The target was a bacterial EthD domain-containing protein: MARLLVMYRTPEDGTAFDRHYADTHIGLAAKMPGLRSYEISEGAVATPGGPADYRLVAILRFDDMAALKAALSSPEGQAAVEDVGRFATGGVDIYMFDDRPAQA

The starting binder was a nanobody, numbered sequentially along its chain: QLQLVESGGGLVQPGGSLRLSCEASGFRLSIFAMGWYRQAPGKQRELVAFIKRNGSTNYADSVKGRFTISRDNAKNTVYLQMNSLRPEDTAIYYCAANWNDDPDRPDYWGKGTPVTVSS

Backbone model:
């Protein structure tokens, strides 16, 4: 499996962030080809020592790294990432990785 | 594949101006944070100017007030306007595209365009 991890830093306006994410961004991201699952954090993002400097964490799953990269380069993937600039005023951290069961 | 091609470099006198262009193909440029970097002979490559997806900008202290980064998403191009050029601005200038808003982690590099500031 491959994962796309998207961590949105604390925005200038949390209410505007949440509204745009729910009303527009989810719909764009859900159109990415090969997307197998799309999960987002609910409520505050925290550390063991208190609040984190992030508003929302998203985890998107694809069959493999080739599928993930193809999704990002697709028209749908590019539209989704372009939309990030419309609401992610605090910035964004984006990571990709392959994963396996730790005990396989 | 994203390709970045810089142009607009050359020889210029101190106090002169140049406008660098970086044209992208393969992806819409609007999906990236974009940066200009430079490497002088014998030195490490350094950040010059950075523009986030949301349009906010950041500059190296040595170029603040003299250089301006901008982008034209319709032309899939990012620019560096360089004014009041000094001999210490002599370098190869590179365009870079970043998935993250972190200027220390470029994902794609152009081939570079040389700029020489000399009498």
């Amino acid at each position: 499996m491959a994962r796309l991890l998207v961590m949105y830093r604390t925005p200038e306006d949390g209410t505007a962030f949440d509204r745009h994410y729910a009303d527009t961004h989810i719909g764009l991201a859900a159109k990415m080809p090969g997307l197998r699952s799309y999960e987002i954090s609910e409520g505050a993002v925290a550390t063991p020592g208190g609040p984190a400097d992030y508003r929302l964490v998203a985890i998107l799953r694809f069959d493999d790294m080739a599928a993930l990269k193809a999704a990002l380069s697709s028209p749908e993937g590019q539209a989704a990432v372009e939309d990030v600039g419309r609401f992610a005023t605090g910035g964004v951290d984006i990571y990709m990785f392959d994963d396996r069961p730790a005990q396989a | 594949q994203l390709q970045l091609v810089e142009s607009g470099g050359g020889l210029v006198q101190p106090g002169g101006s140049l406008r660098l262009s970086c044209e992208a193909s393969g992806f819409r440029l609007s999906i990236f944070a974009m940066g200009w970097y430079r490497q002088a002979p014998g030195k490490q490559r350094e950040l010059v100017a950075f523009i986030k997806r949301n349009g906010s900008t950041n500059y190296a202290d040595s170029v603040k007030g003299r250089f301006t980064i901008s982008r034209d998403n319709a032309k899939n191009t990012v620019y560096l306007q360089m004014n009041s050029l000094r001999p210490e601005d002599t370098a190869i200038y590179y365009c870079a595209a970043n998935w993250n808003d972190d200027p220390d982690r470029p994902d794609y590099w152009g081939k570079g365009t040389p700029v020489t500031v000399s009498s």

All structures and binding outcomes described here were computed, not measured.

Introduced into the starting binder, R28Y gave a predicted affinity that was severely compromised. In the binder's CDR1 loop, R28 had formed a salt bridge with target E82 and hydrogen bonds with target Q78 and the P75 backbone. The variant could not be placed reliably, plausibly because tyrosine has no positive charge to pair with the glutamate.

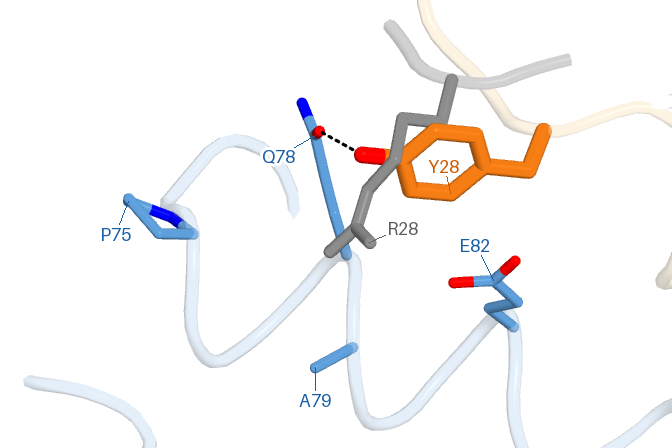
R28Y near target P75, Q78, A79 and E82, with the old side chain gray, the new one orange and target residues blue. Only one of the repeated predictions is pictured each time, with dashes for its possible hydrogen bonds; a bond that most other predictions lack is treated as absent in the text.

The next change was F27A/S30R/N54T/D101W, and the modelled hold on the target was far looser. Binder F27 had rested against target S73 and Q78, while S30, N54 and D101 had hydrogen-bonded to target E82, T89 and V92, respectively. No dependable complex emerged, and the loss could not be assigned to any one swap.

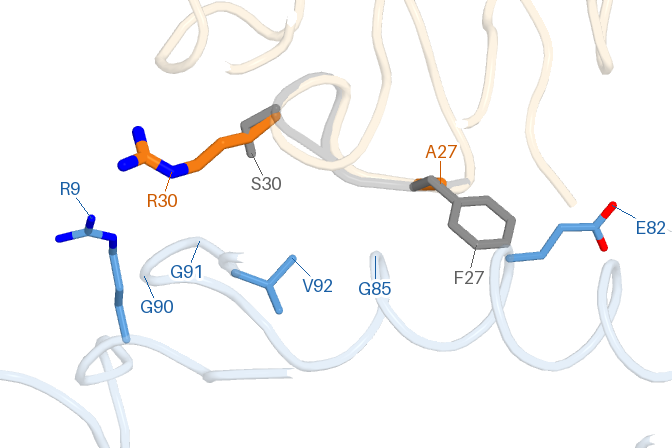
S30R and F27A, with the binders superposed, near target R9, E82, G85 and V92.

Judged against the starting binder, S30D/I31R/R53T/N100V conferred greatly diminished predicted binding. Binder I31 had nestled against target Q78, V81 and E82, and N100 had hydrogen-bonded to the target's I94 backbone. The new arrangement was uncertain, but an aspartate beside target E82 and an arginine beside hydrophobic V81 may both have been mismatched.

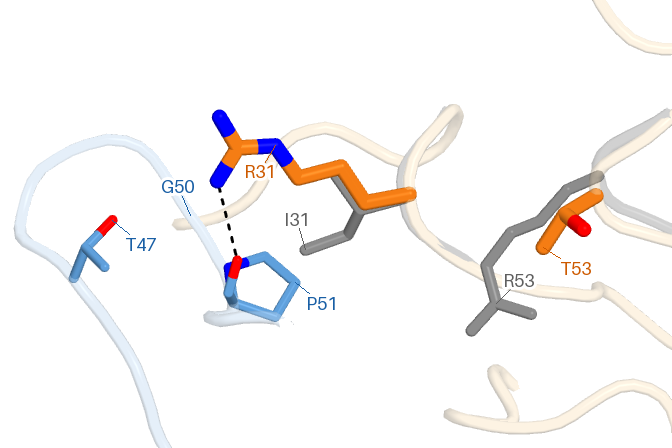
I31R and R53T, with the binders superposed, near target T47, G50 and P51.

Here is what R28K/I31V/N98D/N100S did to the binder: it raised predicted affinity. K28 kept the salt bridge to target E82, V31 still met target Q78 and V81, and S100 kept the hydrogen bond to the target's I94 backbone. D98 made no lasting contact, while binder D101 gained contacts with target R9, G91 and V92. Smaller side chains may have let the loops settle better, though this variant isolated none of them. It became the current lead.

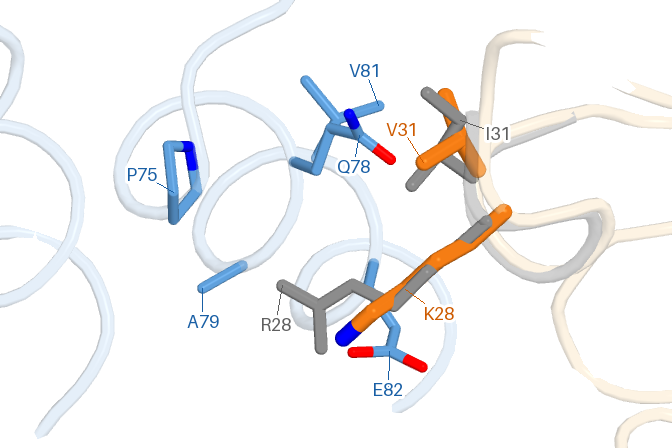
R28K and I31V beside target Q78, V81 and E82.

For the binder carrying V31I/N54D/D101S/D102N, modelled association was strongly disfavored relative to the current lead. In CDR3, D101 had lain against target G91 and hydrogen-bonded to target R9 and V92, whereas D102 only grazed the target. Losing D101 was a plausible cause, but the accompanying swaps and an unreliable structure left that open.

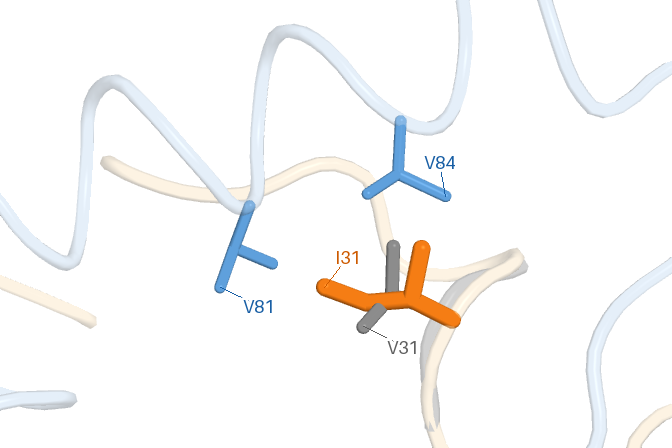
V31I, with the binders superposed, near target V81 and V84.

Introduced into the current lead, K28R gave a predicted affinity that was essentially conserved. Arginine kept the salt bridge to target E82 and the backbone hydrogen bond to target Q78. Extra packing against E82 brought no evident benefit, suggesting that the charge mattered most. K28 stayed.

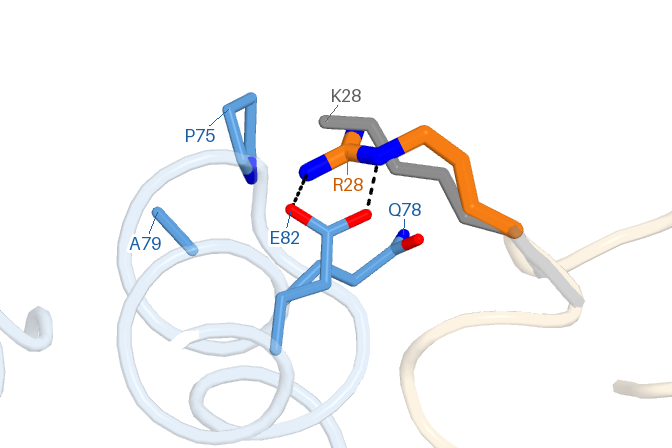
K28R beside target P75, Q78, A79 and E82.

The next change was N54A, in CDR2, and the computed hold on the target was tighter. Both residues lay against target G85, so the contacts did not explain the gain. A small nonpolar group may have been easier to bury there than an amide, which must shed bound water. A54 was carried forward.

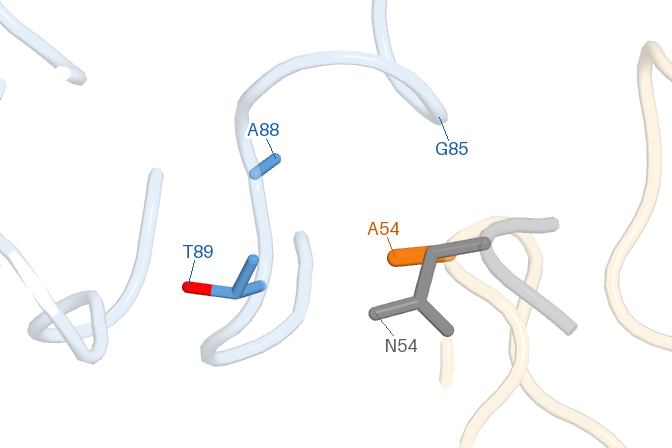
N54A beside target G85, A88 and T89.

Judged against the current lead, K28Q/R53V/A54S/R105L conferred much weaker predicted binding. Glutamine removed the charge that had paired with target E82. Binder R53 and A54 had leaned on target V84 and G85, and R105 had just brushed target Y95. Without a trustworthy model of the complex, the lost salt bridge was only one suspect.

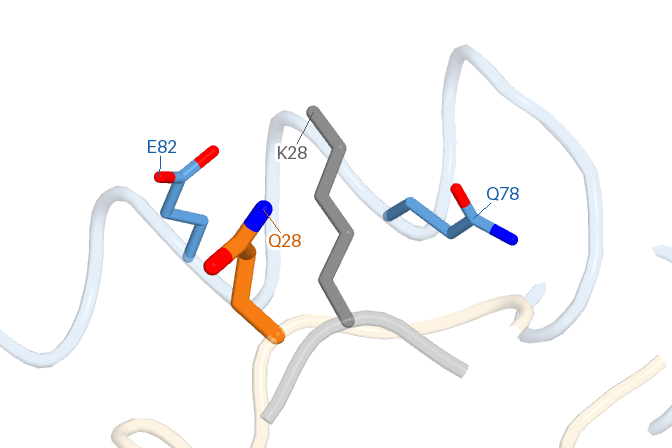
K28Q beside target Q78 and E82.

The swaps K28V/V31M/W99F/D101L sharply lowered predicted affinity. They removed the charge facing target E82, shrank the ring resting on target V81, and put a hydrophobic side chain where aspartate had bonded to the target's V92 backbone. Any of these could have contributed, and the binding mode was unresolved.

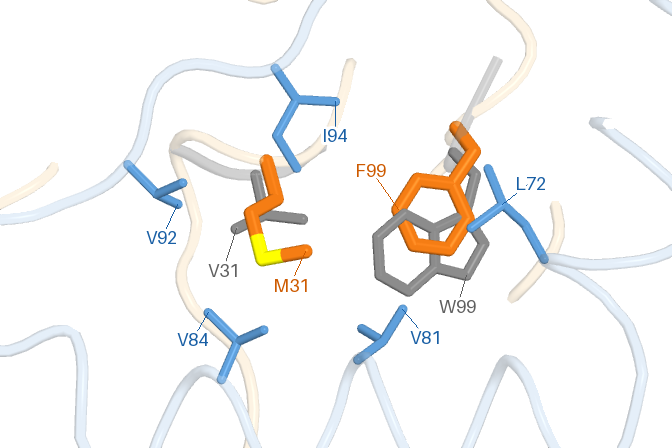
V31M and W99F, with the binders superposed, near target L72, V81, V84, V92 and I94.

For the binder carrying S30F, computed association was heavily disfavored relative to the current lead. Serine had sat against target E82 and hydrogen-bonded to it. Phenylalanine lacks the hydroxyl and is much bulkier, so lost bonding, crowding or both probably explained why no convincing complex formed.

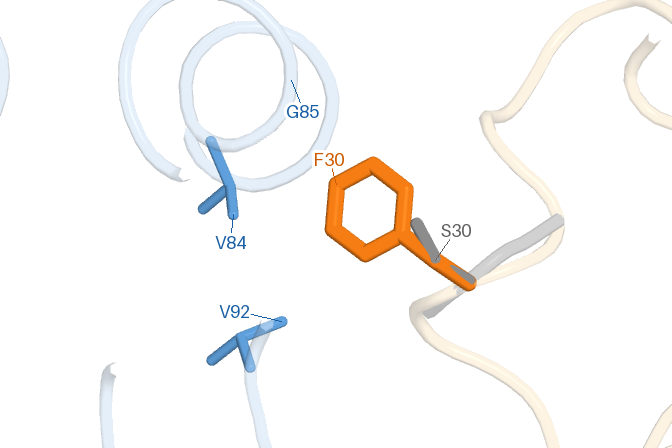
S30F, with the binders superposed, near target V84, G85 and V92.

Introduced again, now alongside A54, K28R left predicted affinity about the same. Either residue formed the salt bridge with target E82 and bonded through its backbone to target Q78, again suggesting that they were interchangeable. The current lead kept lysine.

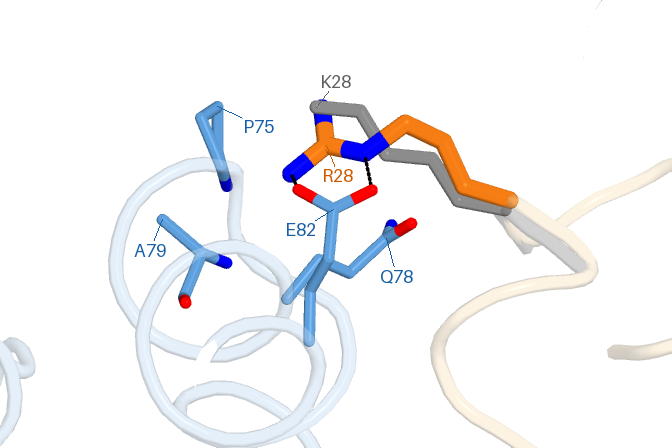
K28R in the A54 background, beside target P75, Q78, A79 and E82.

With the change F27H, the binder's modelled hold was looser. Phenylalanine had spanned target S73 and Q78, but histidine kept only the Q78 contact. The smaller, more polar ring probably covered this helical surface less well, and F27 was retained.

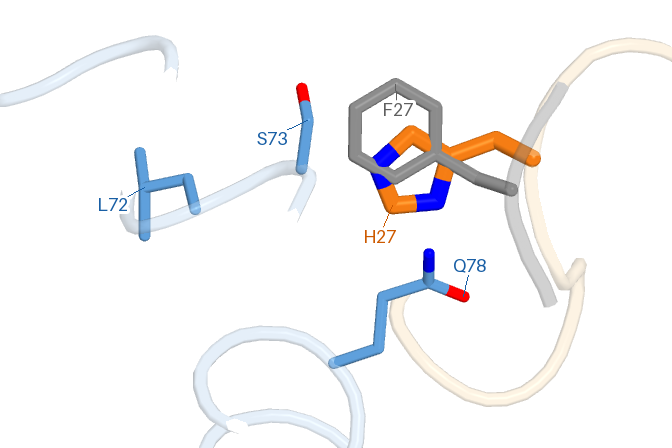
F27H beside target L72, S73 and Q78.

Judged against the current lead, D98N conferred improved predicted binding. Neither residue at this CDR3 position touched the target consistently, and binder D101 even lost its backbone hydrogen bond to target R9, so the contacts offered no explanation. Removing a negative charge from an aspartate-rich loop may have helped indirectly. This return to the starting residue was carried forward.

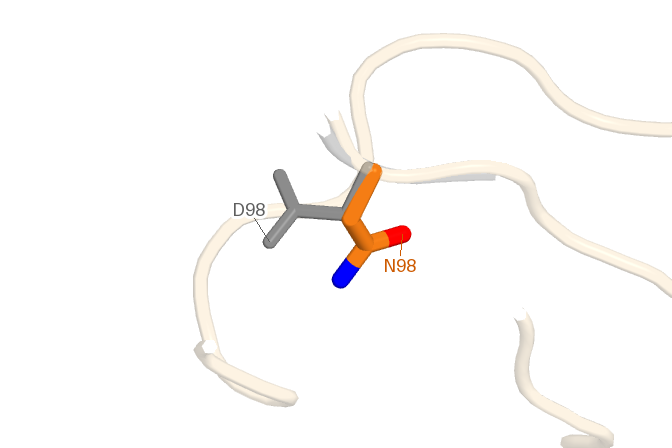
D98N, with no target residue close enough to be drawn.

Here is what V31M did: it kept predicted affinity roughly unchanged. Methionine reached target E82 as well as Q78 and V81, and binder R53 gained contact with target G85, but binder K28 lost its backbone hydrogen bond to Q78. These effects may have cancelled out. V31 remained.

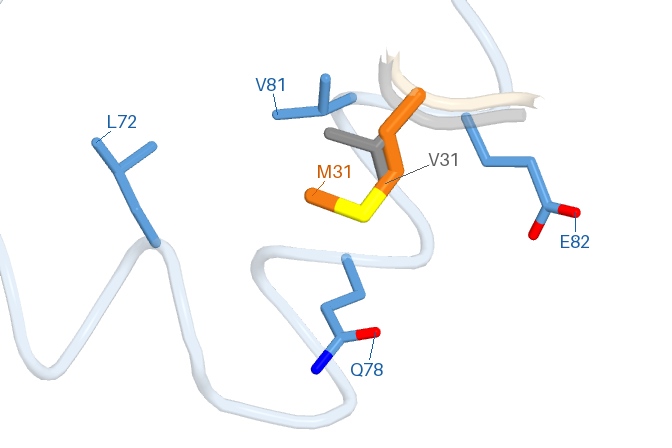
V31M beside target L72, Q78, V81 and E82.

For the binder carrying S100N, predicted association was disfavored relative to the current lead. Asparagine preserved the hydrogen bond to the target's I94 backbone and added packing against D93, yet binder K52 lost its bond to the target's G90 backbone. The larger side chain may have shifted the binder on this strand, so that an added contact came at a cost elsewhere. S100 stayed.

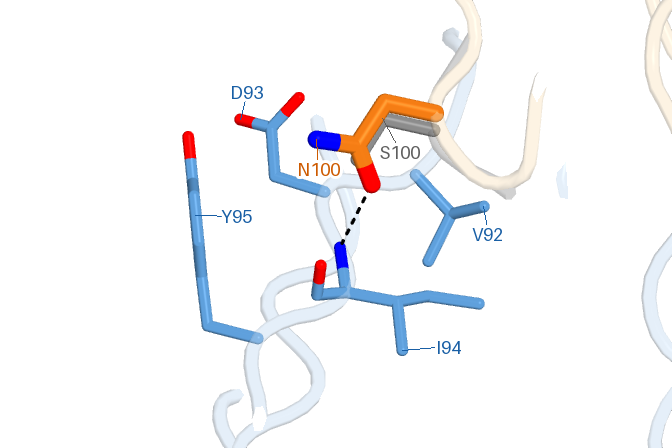
S100N beside target V92, D93, I94 and Y95.

Introduced together, V31I/N98G/D101S/D102N gave a computed affinity that was badly compromised. Binder V31 had met target Q78 and V81, and D101 had engaged target G91 and V92. The variant had no reliable placement. It shared V31I/D101S/D102N with an earlier variant that fared similarly, which cast suspicion on that group without singling out a member.

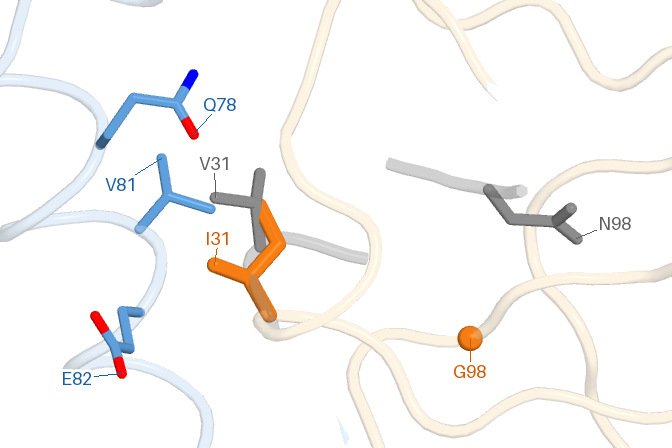
V31I and N98G, shown with target Q78, V81 and E82.

The change A54G made the modelled hold on the target looser. In the current lead, alanine rested on target T89. Glycine only skimmed target G85, and binder K52 lost its hydrogen bond to the target's G90 backbone. The methyl group probably supplied useful packing or restrained the loop, and A54 was kept.

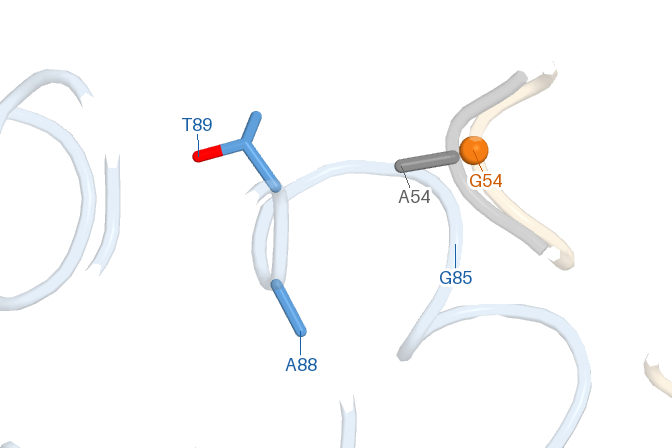
A54G beside target G85, A88 and T89.

The best design overall carried R28K/I31V/N54A/N100S and was predicted to bind far better than the start, with a confidently modelled interface: QLQLVESGGGLVQPGGSLRLSCEASGFKLSVFAMGWYRQAPGKQRELVAFIKRAGSTNYADSVKGRFTISRDNAKNTVYLQMNSLRPEDTAIYYCAANWSDDPDRPDYWGKGTPVTVSS

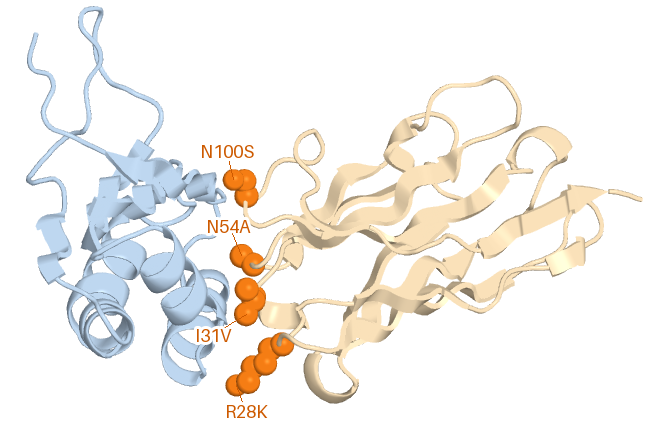
The whole final complex, with the target pale blue, the binder pale orange and side chains that differ from the start as orange spheres.

Against the target's helical surface, the predictions favored phenylalanine at binder position 27, covering target S73 and Q78, and either lysine or arginine at 28, pairing with target E82. Serine at 30 bonded to the same glutamate. A hydrophobic residue at 31 met target Q78 and V81, with valine and methionine serving about equally.

Along the neighboring target loop and strand, they favored small side chains: alanine at binder position 54, against target T89, and serine at 100, bonding to the target's I94 backbone. Neutral asparagine was preferred to aspartate at binder position 98. The best design also set W99 against target L72 and V81, D101 against G91 and V92, and K52, R53 and R105 against target G90, V84 and Y95, respectively, though none of these binder residues was swapped alone.

The predictions argued against aromatic rings at binder positions 28 and 30, histidine at 27, asparagine at 54 or 100, and glycine at 54. Replacing D101 also looked risky, since every variant that did so, always with other swaps, was predicted to bind far worse.